This site asks a binder to pair with exposed backbone groups while covering a few scattered hydrophobic side chains, many of them on loops. The target is a microcin J25-processing protein McjB C-terminal domain-containing protein from Streptomycetaceae, and the binder is a 74-residue helical minibinder. All structures and effects on binding described here are computed, not measured.

Target sequence: MTIERHAAEAATRFRRALETSSEETRLIGLREFPHGACLDASLLLAEYLEDCGLGTWECVAGERPFRPALPQSHAWLEQDGLILDITADQFDDAPRQAVWVTRDPSWHQQFGDPEPRARLWRPQDEELLDAYDELRAIADGR

Starting binder: MRGNRRYRMTKELEERLQEVARDNYQFLNAVLDYFKKNPGREATEEEIIEQAAKYGISRRTAEAYLDELEEKSR

Predicted starting complex, target first:
């Protein structure tokens, strides 16, 4: 099996865990999943993918112009040109896929502005680590 | 002056923030997280911008949202 298939399967389990737990989470970013969850979900999924033996995934972020002229922000995961995005379905112009795995960067390139795409590394804190333990248990069927 | 703006979380500010940031939930959540972790504290504009940067939001974008927030308060 390819890394793409394994990552999609792991991300599917993890997204299901995020959806199941969103009403009970203490993390503000996950309470309205998938809305506003892109950073927290990407950071947590990157940890899950590494724990599943699927390598290191970089969390990337960008901004795009939006009506009424205030930018939208988004974050997702990348590995060696592969994009993995589990929160893009919060946007009206994205595919209706809960787990989006693609090597076509065209939609995500909208979130580039004149400055380079930011690389996010949110400092780990106890709330994020606690949420991860719970989500991993759910995703693993426990 | 721009750099002198200060923010205190109230019901009124939260309502304006939710309206203004309705198309950028990352910015909304960055601000809400700041005040959750700093209860009762007033925030300067620079503190909001620094918090937003932790969520991958550029200074220019954070300033645009704060400018809009001030516009709605008048």
């Amino acid at each position: 099996m390819t890394i793409e298939r394994h990552a999609a399967e792991a991300a599917t389990r993890f997204r299901r865990a995020l959806e199941t737990s969103s009403e009970e989470t203490r993390l503000i970013g996950l309470r309205e999943f998938p809305h506003g969850a892109c950073l927290d979900a990407s950071l947590l999924l990157a940890e899950y993918l590494e724990d599943c033996g699927l390598g290191t995934w970089e969390c990337v972020a960008g901004e795009r112009p939006f009506r009424p002229a205030l930018p939208q922000s988004h974050a997702w995961l990348e590995q060696d040109g592969l994009i993995l995005d589990i929160t893009a379905d919060q946007f009206d112009d994205a595919p209706r896929q809960a787990v989006w795995v693609t090597r076509d960067p065209s939609w995500h390139q909208q979130f580039g502005d004149p400055e380079p795409r930011a690389r996010l590394w949110r400092p780990q804190d106890e709330e994020l680590l606690d949420a991860y333990d719970e989500l991993r248990a759910i995703a693993d069927g426990r | 002056m721009r750099g002198n703006r200060r923010y205190r979380m109230t019901k009124e500010l939260e309502e304006r923030l939710q309206e203004v940031a309705r198309d950028n939930y990352q910015f909304l959540n960055a601000v809400l997280d700041y005040f959750k972790k700093n209860p009762g504290r007033e925030a300067t504009e620079e503190e909001i911008i620094e918090q937003a940067a932790k969520y991958g939001i550029s200074r220019r974008t954070a300033e645009a949202y704060l400018d809009e927030l001030e516009e709605k308060s008048r």

At the start, binder helix 2 lies along target I28, H35, G36 and C38. The loop before it reaches target F66 and P71 through S73, while helix 4 covers target L70 and P71. Each round mutates the template, meaning the best design so far.

Round 1 combines D33Y, A53V, R60K and Y65H, which sharply lower predicted affinity. The variant has no reliable modelled placement, so its contacts are unknown. In the template, binder Y65 rests on target L70 and P71 and hydrogen bonds to the P71 backbone, while binder R60 pairs with target D113. A smaller, more polar histidine may cover that loop poorly, but no single mutation can be blamed.

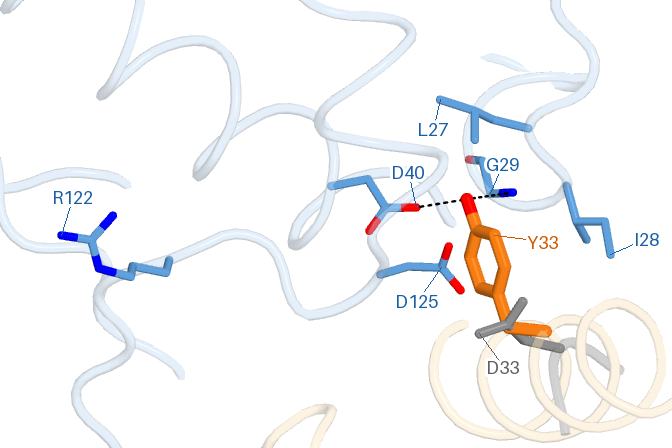
D33Y near target I28, G29 and D125, with the old side chain gray, the new one orange and target residues blue. Throughout, dashed lines are the polar contacts of just the one model drawn; the discussion ignores those that don't recur across predictions.

In round 2, the Y25K and A53K variant's predicted affinity rises above the template's. On helix 2, binder Y25 lay against target H35 and G36, whereas lysine only grazes them and target E32. On helix 3, position 53 gains a backbone hydrogen bond to target R117. That bond, or a positive charge near E32, may outweigh the loss of binder Y55's packing on target L39 and binder R60's salt bridge. Both mutations enter the template.

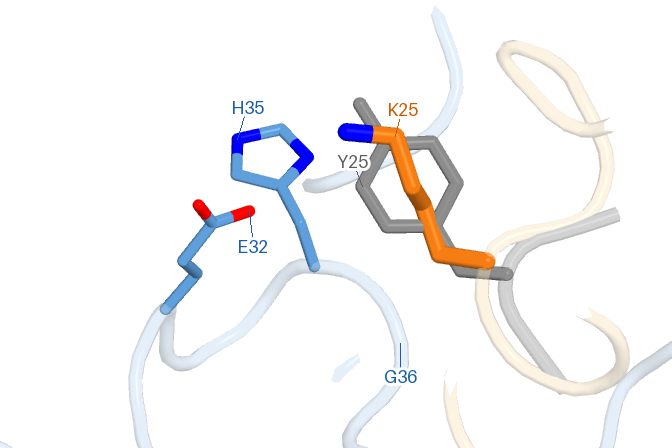
Y25K beside target E32, H35 and G36.

Round 3 brings Q18R, Y34F, K54R and I57V, and modelled affinity is improved. Their own contacts do not explain it: binder R18 and F34 hold no steady contact, R54 brushes target L39, and V57 brushes target E63 and S73. The benefit may be indirect, since binder Q26 gains a hydrogen bond to the target A37 backbone and packs against target S73, although binder K36 loses its salt bridge to target E127. All four mutations carry forward.

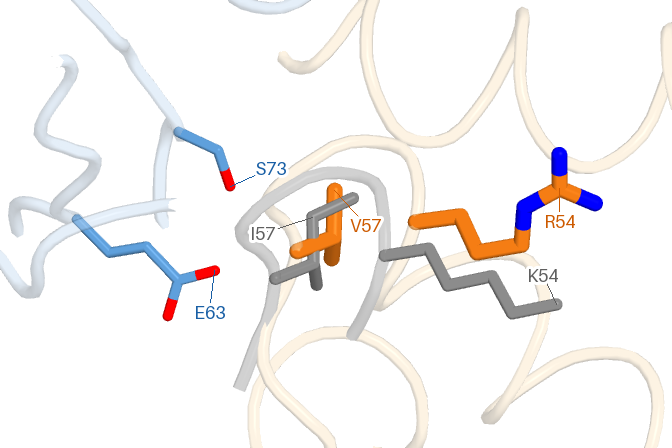
K54R and I57V with target E63 and S73.

Round 4 evaluates D23E, Q26E, V57L and E68I, which hurt predicted binding badly. Lengthening binder D23 keeps contact with target F66 but loses the salt bridge to target R67. Binder E26 still bonds to the backbone of target A37 and C38, so any cost there may come from partly burying a charge. Binder positions 57 and 68 keep their neighbours, while Y65 stops packing against target P71. The template stands.

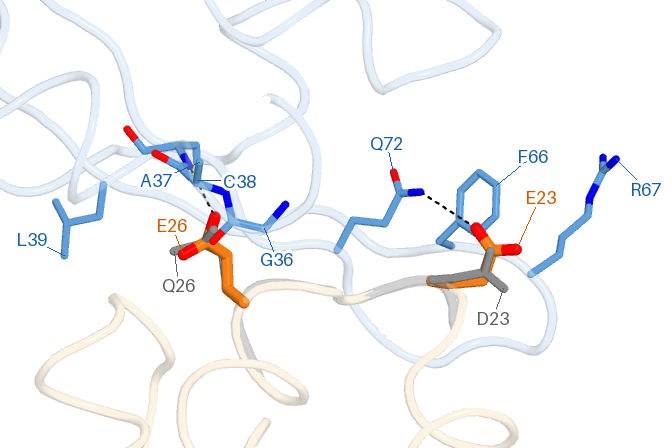
Q26E and D23E with target A37, C38, F66 and R67.

In round 5, D23Q, K25F, L28T and Y65F together cut expected affinity steeply. Without its hydroxyl, binder residue 65 cannot bond to the target P71 backbone and retains only target L70. Binder Q23 leaves target F66 and R67, and binder Q26 loses its backbone partners. Binder F25 covers target H35 and G36, and T28 makes no steady contact. The added aromatic packing apparently cannot repay the polar losses.

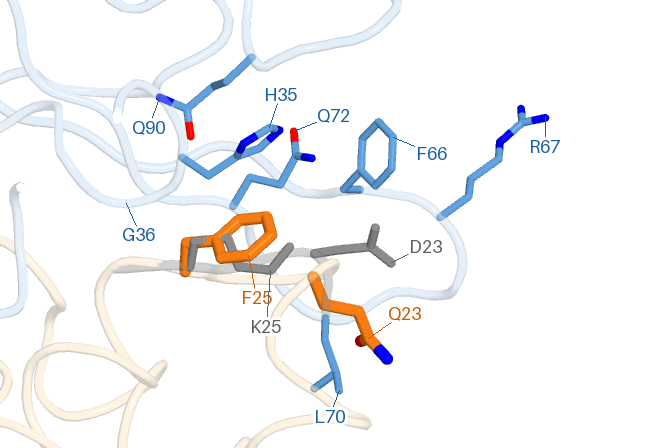
D23Q and K25F with target H35, G36, F66, R67 and Q72.

The round 6 variant, D23G with E45D, is predicted to stay about level with the template, which is kept. Glycine gives up the packing on target F66 and R67 and the R67 salt bridge, yet preserves the backbone hydrogen bond to target Q72. Binder position 45 has no steady contact in either form. The main chain at binder position 23 therefore seems to matter more than its carboxylate.

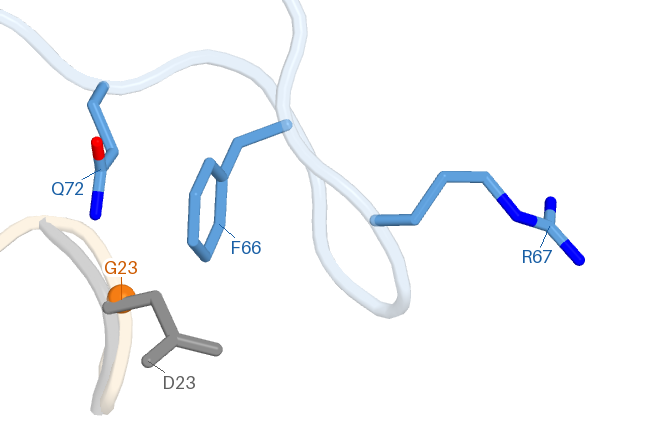
D23G beside target F66, R67 and Q72.

For R22V with D23G in round 7, computed affinity is essentially unaltered, and neither is adopted. Binder R22 lay against target R67 despite their shared positive charge; valine removes both the packing and the repulsion, which may offset each other. Binder G23 again holds target Q72 through its backbone.

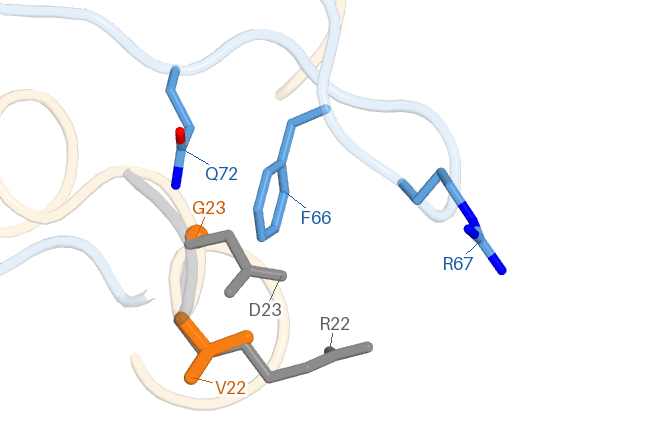
D23G and R22V near target F66, R67 and Q72.

Round 8 tests R22K and Y65R, which greatly weaken modelled binding. Binder K22 loses touch with target R67, but so did valine without evident harm, so suspicion falls on position 65. Arginine there bonds to the backbone of target L70 and P71, yet loses the ring's packing on P71 and brings positive charge near R67. New salt bridges from binder K36 and E68 to target E127 and R67, respectively, do not rescue the variant.

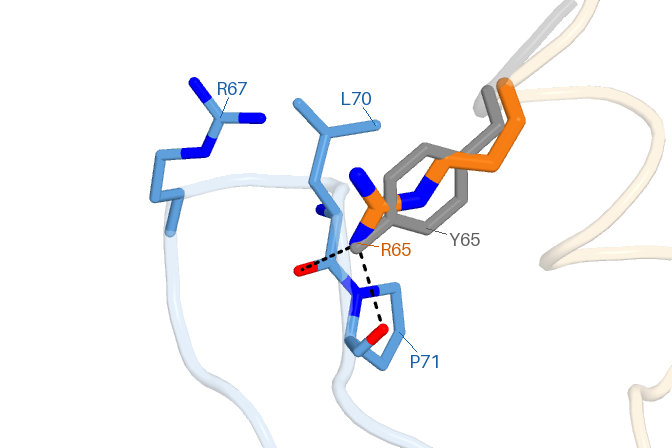
Y65R against target R67, L70 and P71.

Round 9 introduces D23W, Q26N, K37R and G56Y, and they lower predicted affinity by a wide margin. Binder N26, a methylene shorter than glutamine, touches only target S73 and no longer bonds to the backbone of target A37 and C38. That lost reach is a plausible cause. The other contacts look benign: binder W23 lies on target F66 and R67, binder R37 keeps the salt bridge to target E127, and binder Y56 adds packing on target L39, A61 and R117.

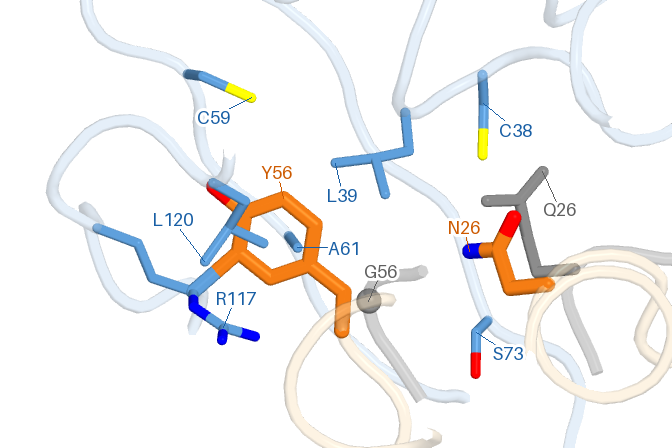
G56Y and Q26N among target C38, L39, A61, S73 and R117.

With R22W and L32K in round 10, expected affinity sinks below the template's. Tryptophan removes the charge repulsion with target R67 and spreads onto target F66. Lysine still meets target I28, but it puts a charged group where binder L32 offered pure hydrocarbon, probably a poorer match for isoleucine. Binder Y65 also loses its packing on target P71, and the two mutations' effects cannot be separated.

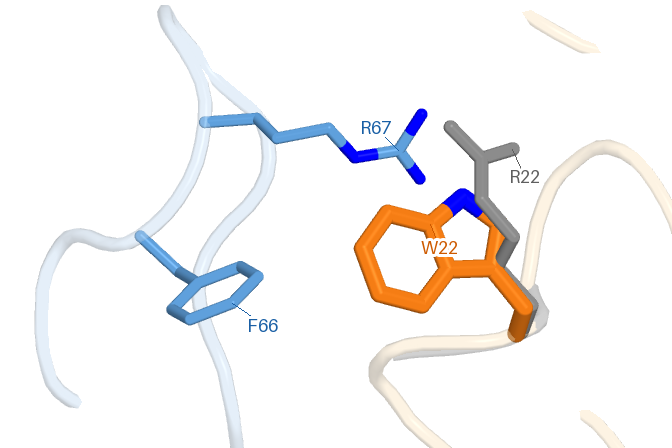
R22W beside target F66 and R67.

Round 11 makes L32P, D33L, S58P and Y65L, leaving predicted affinity severely compromised. No dependable complex emerges, so only the old contacts offer clues. Proline at binder position 32 probably distorts helix 2 where it meets target I28. Binder S58 bonds to target E63 through both backbone and side chain, and proline has neither an amide hydrogen nor a hydroxyl. Leucine likewise cannot reproduce binder Y65's bond to target P71.

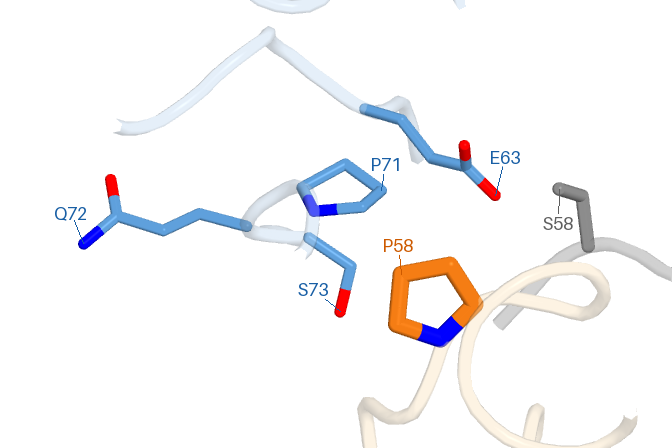
S58P with target E63, P71, Q72 and S73.

Round 12 examines K25R and K36Y, which neither help nor hurt computed binding appreciably. Binder R25 stays on target H35 and adds a salt bridge to target E32. Binder Y36 stays on target I28 but drops lysine's hydrogen bond to the target R26 backbone. The gain and loss may cancel, or both may be worth little. The template is unchanged.

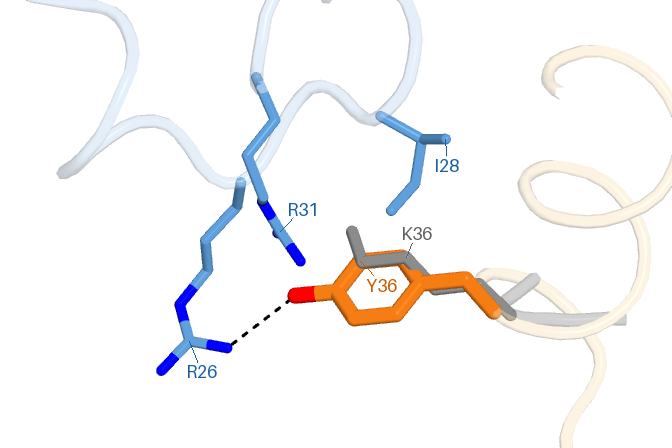
K36Y near target R26, I28 and R31.

In round 13, R22A, N29G, L32M and E68D reduce modelled affinity drastically. Binder N29 had packed on target I28 and bonded to the target G36 backbone; glycine does neither and tends to destabilize helices. Binder M32 also leaves I28, and binder K36 and K53 lose their hydrogen bonds. Binder A22 lets go of target R67, while D68 stays on target L70. Uncovering I28 is a likely contributor.

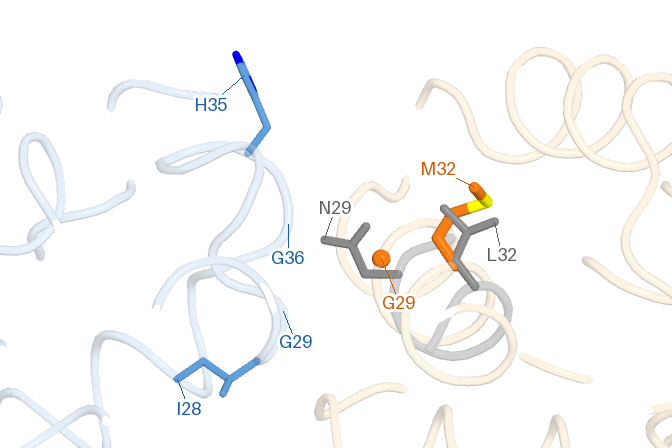
N29G and L32M with target I28, G29, H35 and G36.

The round 14 variant carries V20E, R22M, D23E and E68D, and its predicted affinity falls below the template's. Binder positions 20, 22 and 23 all release target R67, including the backbone hydrogen bond from V20. Binder E23 keeps only target F66, and D68 still meets target L70. Unlike the tolerated glycine, glutamate at 23 loses the backbone bond to target Q72, which may account for part of the difference.

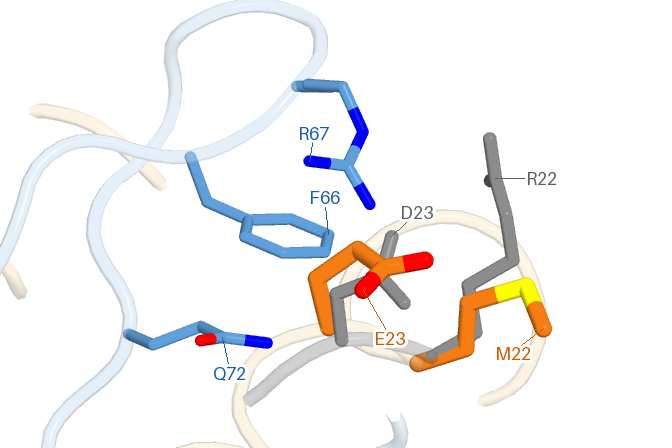
D23E and R22M facing target F66, R67 and Q72.

For round 15, with R22K, Q26E, D33E and E68R, expected affinity is heavily compromised. Binder E26 retains glutamine's contacts, again hinting that charge is the difficulty there. Binder E33 bonds to the target I28 backbone but approaches the like-charged target E127. Binder K22 disengages and R68 remains on target L70. The lost salt bridge from binder D23 and the lost packing of binder Y65 on target P71 further blur the cause.

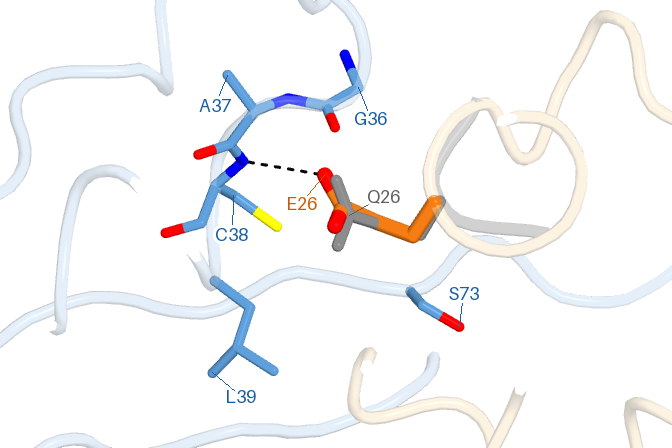
Q26E among target G36, A37, C38 and S73.

Round 16 evaluates Q26H and N29R, which do great damage to predicted binding. Histidine packs against target G36, C38, S73 and H74 but makes none of glutamine's backbone hydrogen bonds. Arginine abandons target I28 and G36 for a salt bridge with target E32. Binder K36, K53 and Y65 also lose contacts, suggesting that these bulkier side chains shift the whole binder.

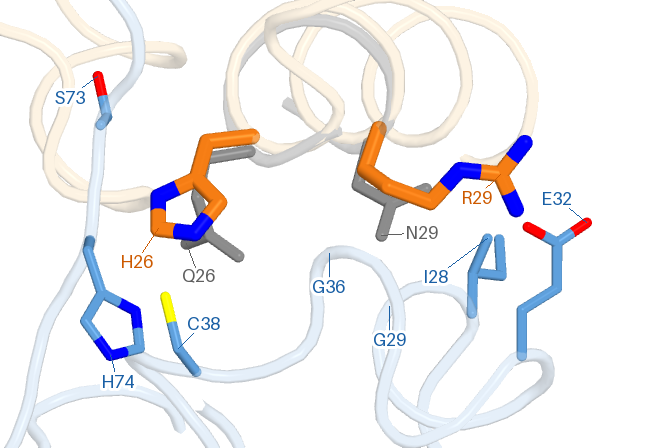
Q26H and N29R with target I28, E32, G36, C38 and H74.

In round 17, N29V and A64L leave computed affinity roughly unchanged and are not carried forward. Valine forfeits the hydrogen bond to target G36 but packs against target I28 and G29. On helix 4, leucine reaches target P71, where alanine only skimmed target A69 and L70. Binder N29's hydrogen bond thus appears replaceable by compact packing, although the leucine could be masking a loss.

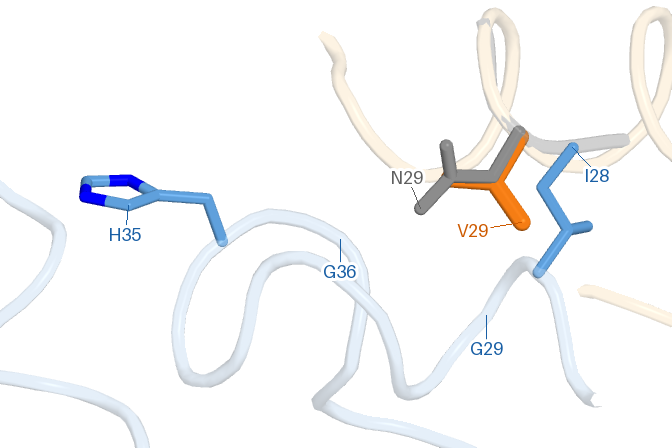
N29V beside target I28, G29 and G36.

With N24Y, L32A, K36A and A64S in round 18, predicted affinity drops far below the template's, and the binder cannot be placed with confidence. Binder N24 had linked the target P71 backbone and target S73 through hydrogen bonds, an arrangement that tyrosine is probably too large to copy. The two alanines also remove side chains that covered target I28, so either region could be responsible.

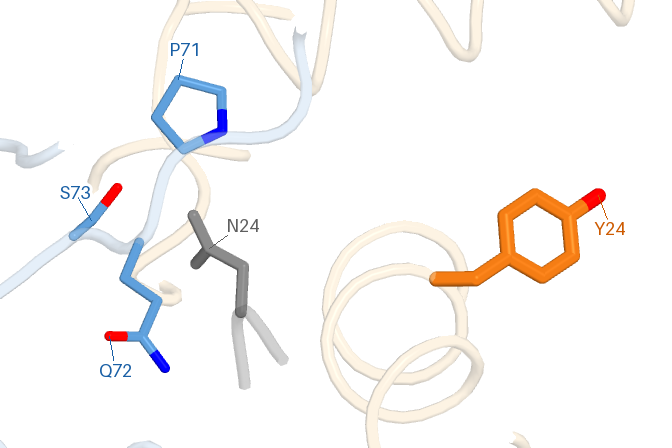
N24Y, overlaid on the template's pose, with target P71, Q72 and S73.

Round 19 pairs N29D with A64P, and modelled affinity is deeply compromised. Aspartate touches target G29 but loses target I28 and the G36 backbone bond. Binder Q26 also loses its bond to target A37, and binder D23 its bond to target Q72. Binder P64 skims the same residues as alanine, though it may bend helix 4. A misplaced charge, a distorted helix or both could explain the result.

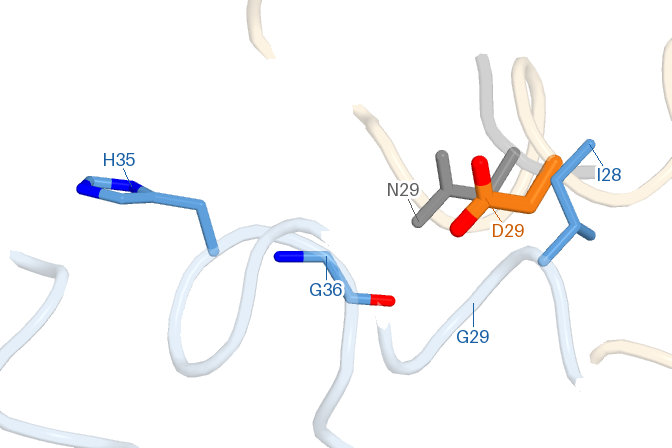
N29D near target I28, G29, H35 and G36.

The best design is the round 3 template, which carries Q18R, Y25K, Y34F, A53K, K54R and I57V. It is predicted to bind far better than the start, and its interface is modelled with confidence.

Final binder: MRGNRRYRMTKELEERLREVARDNKQFLNAVLDFFKKNPGREATEEEIIEQAKRYGVSRRTAEAYLDELEEKSR

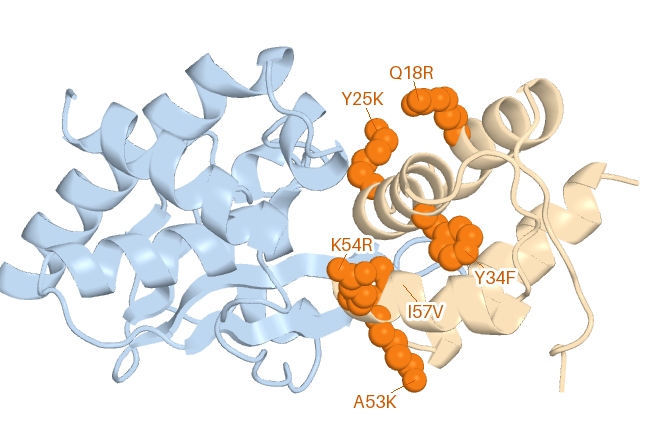
The whole final complex, with the target pale blue, the binder pale orange and side chains that differ from the start as orange spheres.

The predictions favor a binder that meets this target's backbone with neutral polar side chains of matching length, though mutations always came in groups and each position's role is an inference. Binder N24 serves target P71 and S73, binder Q26 reaches target A37 and C38, and binder Y65 supplies both a ring and a hydroxyl to target L70 and P71. Binder S58 and T61 offer hydroxyls to target E63. Target I28 is best kept covered, by a compact uncharged asparagine or valine at binder position 29 and leucine at 32.

The predictions also favor the lysine pair at binder positions 25 and 53, and they leave some freedom at 22, 25 and 36. Binder position 23 accepts aspartate or glycine, both of which keep the backbone bond to target Q72. They disfavor charge at binder positions 26, 29, 32 and 65, larger side chains at 23 and 24, and proline within the interface helices. Extra salt bridges or aromatic contacts at the rim are not expected to make up for disturbing these central contacts.